The target is a DUF4258 domain-containing protein from Alphaproteobacteria: MKPIVFAPQAPFKIAQRRLWSTWVERCVRQPDWIENDPTDPTVERRFAVIPEHDARVLRVAVRETEREFFVISAFFDRGARKRHAAKHL

The starting binder is a nanobody, numbered sequentially along its chain: QVQLVESGGGLVQAGDSLRLSCAASGRTDGIVMMGWFRQAPGKERERVASIVWSDRGKDYADSVKGRFTISRDNAKRTLYLQMNTLKPEDTAVYYCAAEGITLREYWGQGTQVTVSS

Computed backbone of the complex, before any changes:
Amino acid sequence: MKPIVFAPQAPFKIAQRRLWSTWVERCVRQPDWIENDPTDPTVERRFAVIPEHDARVLRVAVRETEREFFVISAFFDRGARKRHAAKHL
Amino acid sequence: QVQLVESGGGLVQAGDSLRLSCAASGRTDGIVMMGWFRQAPGKERERVASIVWSDRGKDYADSVKGRFTISRDNAKRTLYLQMNTLKPEDTAVYYCAAEGITLREYWGQGTQVTVSS
Repeated sequence: MKPIVFAPQAPFKIAQRRLWSTWVERCVRQPDWIENDPTDPTVERRFAVIPEHDARVLRVAVRETEREFFVISAFFDRGARKRHAAKHL
Repeated sequence: QVQLVESGGGLVQAGDSLRLSCAASGRTDGIVMMGWFRQAPGKERERVASIVWSDRGKDYADSVKGRFTISRDNAKRTLYLQMNTLKPEDTAVYYCAAEGITLREYWGQGTQVTVSS
């Protein structure tokens, strides 16, 4: 499997945001849906519902290369479910 | 590299209190967050509470706020969950979990809590 790479301070940022790293990995590898980043064509926003956290939607911004997934940001996105549903009515 | 062992589960009546303990051993100096999850039969595992290593970033599921308190004893390398005013809905296997600085997750084997009405 292609490795997932984080910045050196990522474990502290992940903990501060109440994220477990396996949730971030799940979102990167098995997203429920993907959007292109509107400002950077090399970046995708990957989304996954996290059942363990009240079924909230985790958003992970990732840059994929041939060698790795580089995680840029991760957080729970309160509006993601509604935005996704609106696009697929 | 990190072993987590839960204890303190059991059978109690609604309204009772229990305190769960999670003893951490091995290379525990790299832990950045610990927490409790629970899973009832036929249900998905759910977050109960978490605490950032500095004891400042406590987090609780809405269903347990005001009843459960997460804490830790750094000297003993032990995580606690004080569960007050227990309800039958709290019946589950409770798991201790830790997030390491290397982004590895460690899990205990769980302890059963059963709350009868």

All structures and binding effects here are model predictions, not experimental findings.

## Mutant 1: G57N

The binder's G57, in CDR2, only grazes the target's R18. If G57N is engineered in, the target is predicted to find the binder an essentially unchanged partner. Asparagine also just brushes R18, so its amide apparently adds little. The starting design remains the running best.

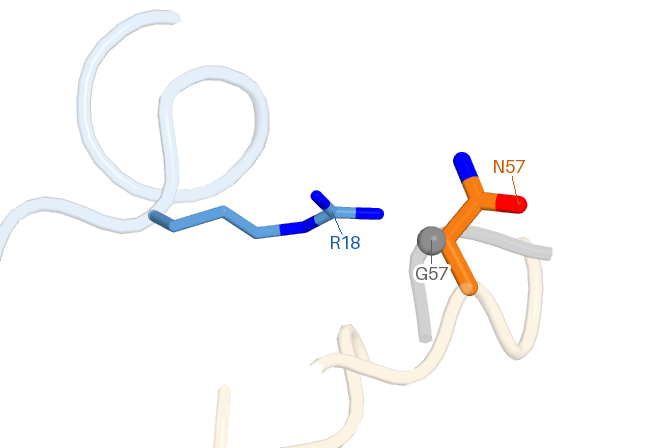
G57N beside the target's R18, with the old side chain gray, the new one orange and target residues blue. These views use one predicted model apiece and draw its polar contacts as dashes; the text goes by what most predictions agree on, which may be fewer bonds.

## Mutant 2: E105G

Consider E105G, in CDR3. The glutamate rests against the target's W20 and T22, hydrogen-bonding to the backbone of S21 and T22 and to the T22 side chain. Relative to the running best, predicted affinity is lowered. No reliable pose emerges, but glycine probably suffers from having no side chain to hydrogen-bond with. E105 stays.

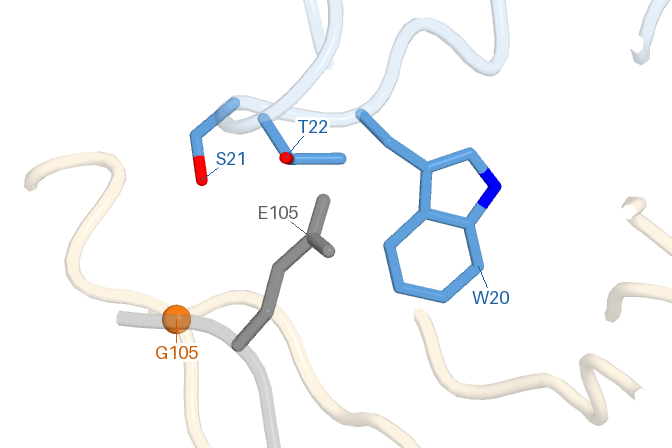
E105G with the target's W20, S21 and T22.

## Mutant 3: I101V

I101V shortens a CDR3 residue lying against the target's P11 and F12. Per the model, it probably leaves recognition intact. Valine keeps F12 and loses P11, suggesting that this P11 contact is dispensable. The running best keeps I101.

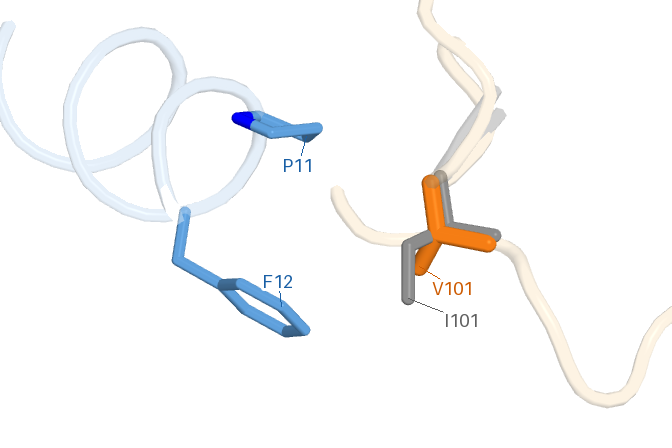
I101V with the target's P11 and F12.

## Mutant 4: E99R

E99, in CDR3, touches the target's W20 and S21 and hydrogen-bonds to both the backbone and side chain of S21. When it comes to E99R, predicted binding gets much worse. The model cannot place this mutant confidently; arginine may be too long for the space, and it also reverses the charge. The edit is dropped.

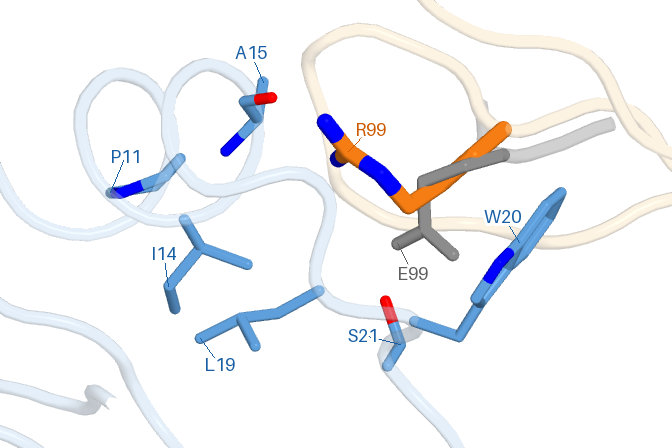
E99R amid the target's P11, I14, A15, L19, W20 and S21.

## Mutant 5: A97S

A97, in CDR3, sets its methyl group against the target's W20. Due to A97S, the modelled interaction is undermined. Serine still touches W20, but likely pays for burying a hydroxyl without gaining a hydrogen bond to the target. A97 stays.

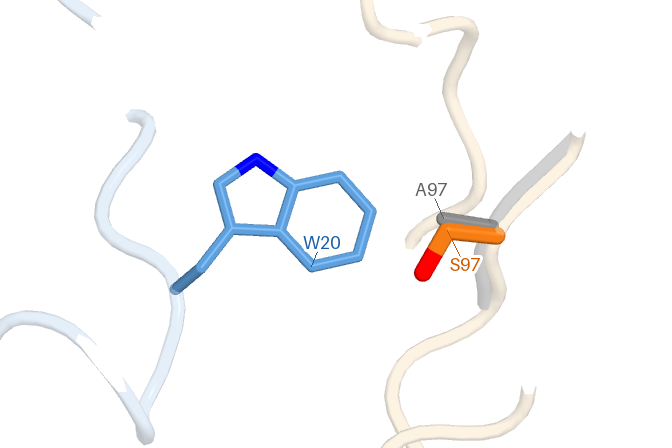
A97S against the target's W20.

## Mutant 6: E105S

E105S replaces the glutamate that contacts the target's W20, S21 and T22. Versus the running best, this variant is predicted to be about an equally good binder. Serine hydrogen-bonds to S21, while the W20 and T22 contacts disappear, as does the binder's I101 contact with P11. Given the glycine result, hydrogen bonding here seems to matter more than charge. E105 is retained.

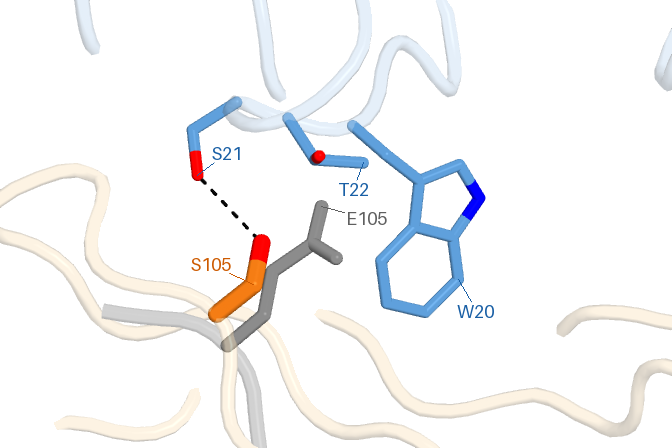
E105S with the target's W20, S21 and T22.

## Mutant 7: L103M

L103, in CDR3, nestles among the target's F6, P11, I14 and S21, and its backbone hydrogen-bonds to S21. With L103M engineered in, the target is expected to find the binder a much tighter partner. The contacts are the same and so do not explain the gain; flexible, unbranched methionine may simply fit this largely nonpolar pocket better. This mutant becomes the running best.

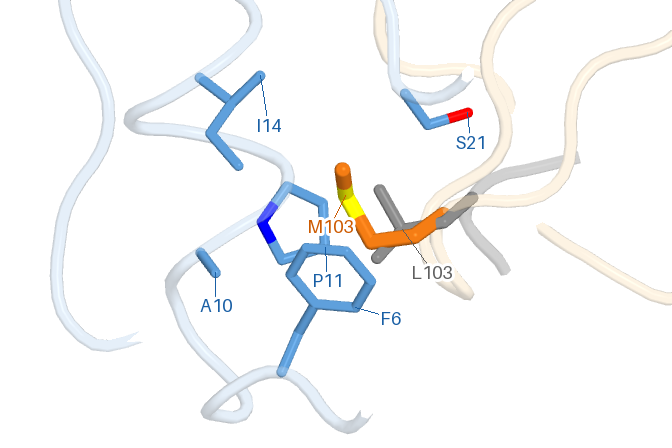
L103M among the target's F6, A10, P11, I14 and S21.

## Mutant 8: G35P

Consider G35P, at a CDR1 glycine that scarcely reaches the target's W20. Predicted affinity falls far below that of the running best. No dependable pose is found. Proline restricts the backbone and removes an amide hydrogen, so it may distort the strand facing W20. G35 stays.

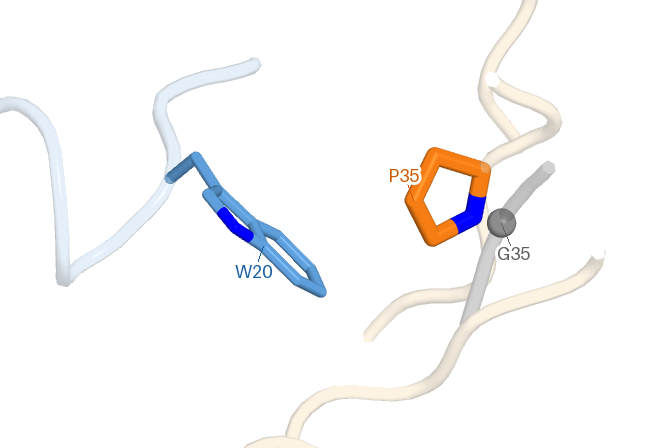
G35P near the target's W20.

## Mutant 9: M33A

M33A trims a CDR1 side chain that lies against the target's A15, R18 and W20. Per the model, it probably impairs recognition severely. The binding geometry becomes uncertain, plausibly because a methyl group cannot span those three residues. M33 stays.

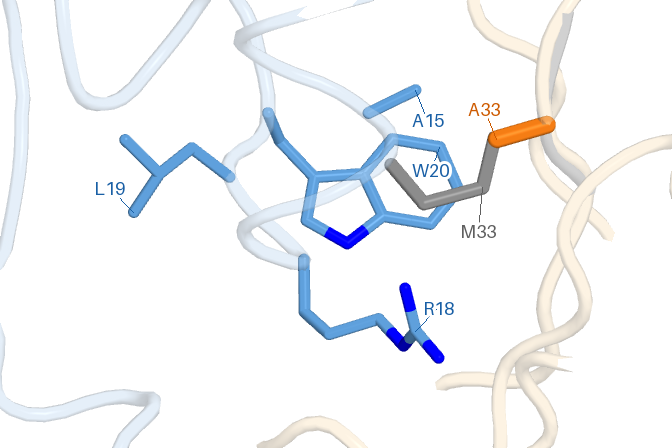
M33A laid onto the earlier design's pose, with the target's A15, R18, L19 and W20.

## Mutant 10: I101L

I101L moves the branch point of the side chain touching the target's P11 and F12. Here, predicted binding gets worse. Leucine keeps only F12, but so did valine, so the contacts do not explain the difference. The β-branching shared by isoleucine and valine may suit this loop better. I101 stays.

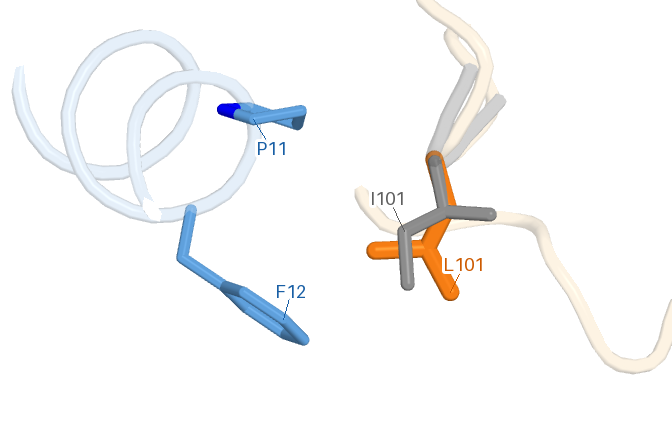
I101L with the target's P11 and F12.

## Mutant 11: D59K

D59, in CDR2, sits against the target's R18. Due to D59K, the modelled interaction is badly undermined. There is no trustworthy pose to inspect, but replacing a negative charge with a positive one beside arginine likely brings repulsion. The edit is discarded.

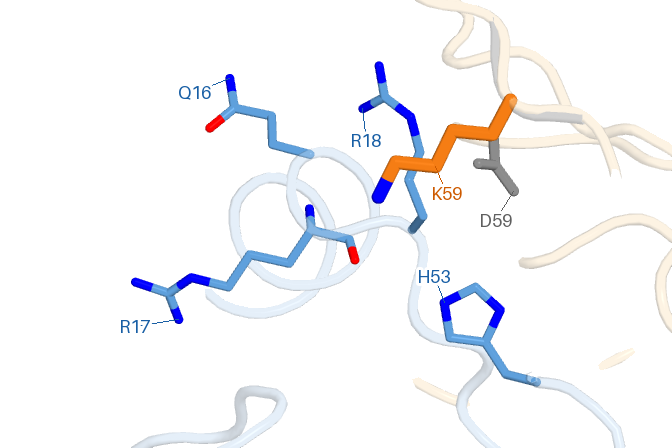
D59K laid onto the earlier design's pose, with the target's Q16, R17, R18 and H53.

## Mutant 12: M34W

M34W enlarges a CDR1 residue in only marginal contact with the target's W20. Versus the running best, this variant is predicted to be the stronger binder. Tryptophan hardly touches W20 either, so any benefit is probably indirect, perhaps through internal packing that steadies CDR1. The running best now carries M34W and L103M.

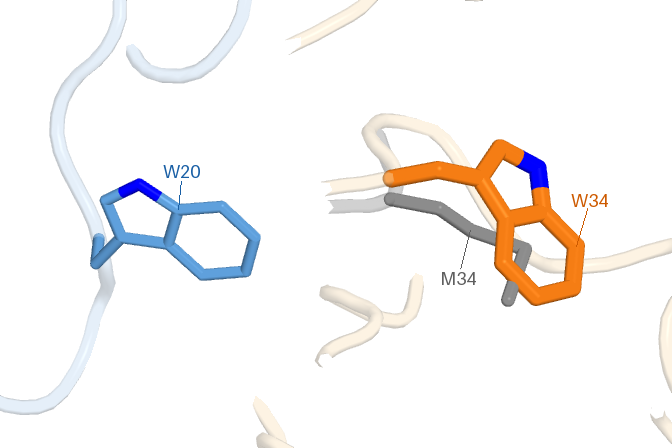
M34W near the target's W20.

## Mutant 13: M33G

M33G removes the side chain that meets the target's A15, R18 and W20. If this edit is engineered in, the target is predicted to find the binder a far looser partner. As with alanine, the model settles on no clear pose, again suggesting that this spot needs filling. M33 is kept.

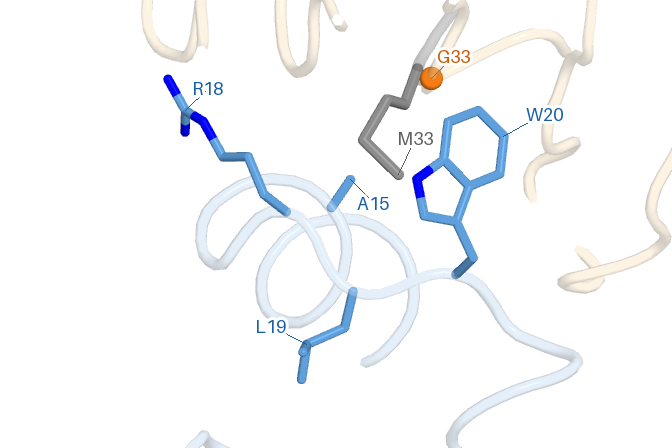
M33G laid onto the earlier design's pose, with the target's A15, R18, L19 and W20.

## Mutant 14: E99L

Consider E99L, at the glutamate that touches the target's W20 and hydrogen-bonds to S21. Relative to the running best, predicted affinity is raised. Leucine keeps W20 and gives up S21. Elsewhere, the binder's V32 gains contact with the target's P11, and the binder's R47 is no longer close to the like-charged target R56. A compact nonpolar group may suit this site better than a partly buried charge. E99L joins the running best.

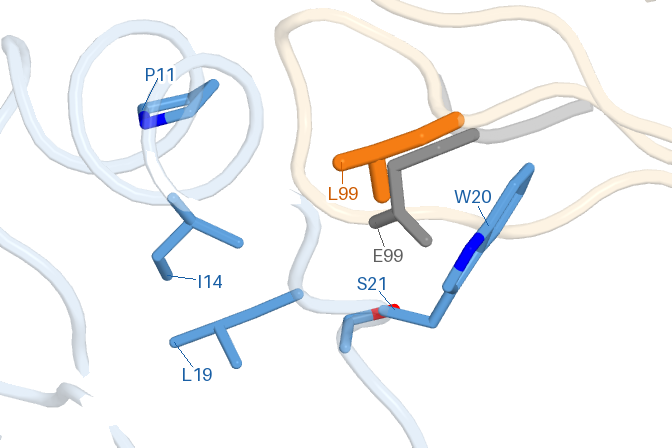
E99L amid the target's P11, I14, L19, W20 and S21.

## Mutant 15: L99F

L99F puts an aromatic ring where leucine meets the target's W20. Per the model, it probably impairs recognition greatly. Phenylalanine touches P11, I14, A15, W20 and S21, while the binder's I101 loses P11. More contacts need not mean a better fit: the ring likely crowds the site. L99 stays.

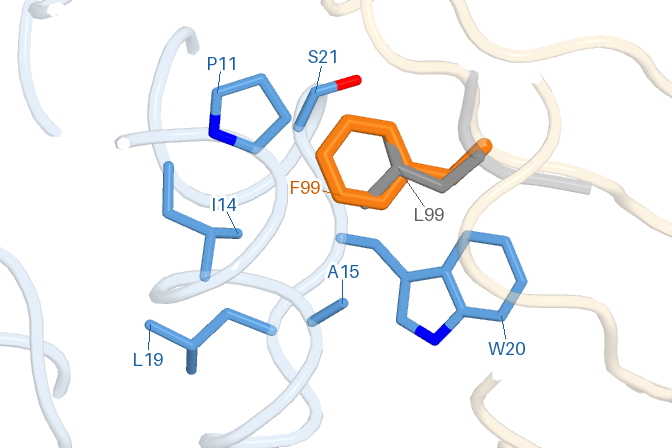
L99F amid the target's P11, I14, A15, L19, W20 and S21.

## Mutant 16: L99H

L99H swaps the same leucine, beside the target's W20, for a polar ring. Predicted binding gets much worse. Histidine touches W20 and S21 and hydrogen-bonds to the S21 backbone, but the binder's V32 loses P11 and F12, and its M33 loses A15. A rigid ring here may push CDR1 away from the target. L99 is retained.

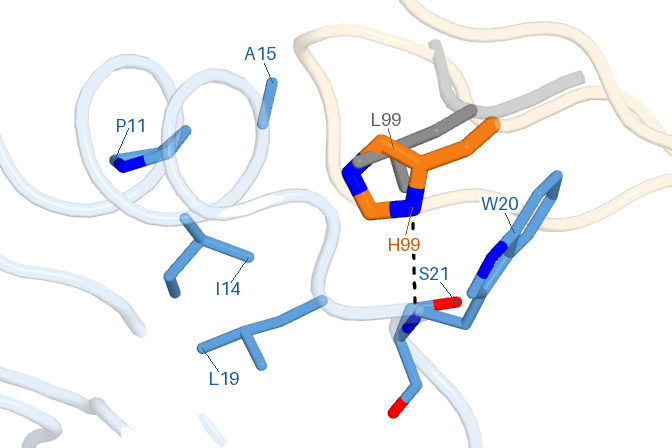
L99H amid the target's P11, I14, A15, L19, W20 and S21.

## What this target wants

The best design overall carries M34W, E99L and L103M, and is predicted to bind far better than the start: QVQLVESGGGLVQAGDSLRLSCAASGRTDGIVMWGWFRQAPGKERERVASIVWSDRGKDYADSVKGRFTISRDNAKRTLYLQMNTLKPEDTAVYYCAALGITMREYWGQGTQVTVSS

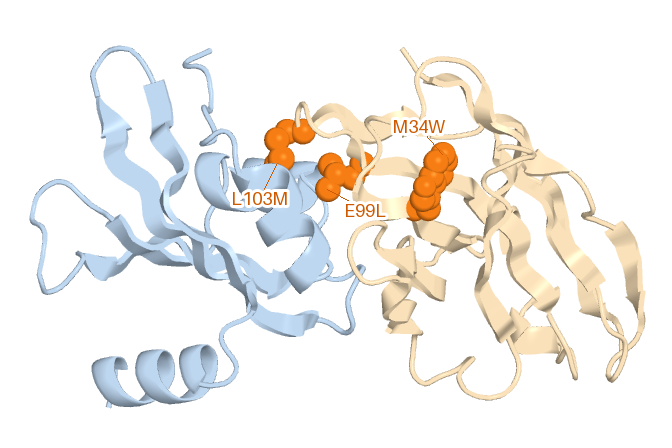
The final complex, with the target pale blue, the binder pale orange and the changed side chains as orange spheres.

The predictions favor nonpolar side chains of the right size around the target's W20: a long one at binder position 33, alanine over serine at 97, and leucine at 99. They favor methionine at 103 against the target's F6, P11 and I14, a β-branched residue at 101 against F12, and tryptophan at 34 in a likely supporting role.

Polar residues belong elsewhere: glutamate or serine at binder position 105 to hydrogen-bond with the target's S21, and aspartate at 59 beside R18. The binder's F37 contacts the target's W20 and W23, and its R47 hydrogen-bonds to E52 and H53 and forms a salt bridge with D54, though neither position was varied.

The predictions disfavor shrinking M33, proline at 35, lysine at 59, rings or arginine at 99, leucine at 101 and glycine at 105.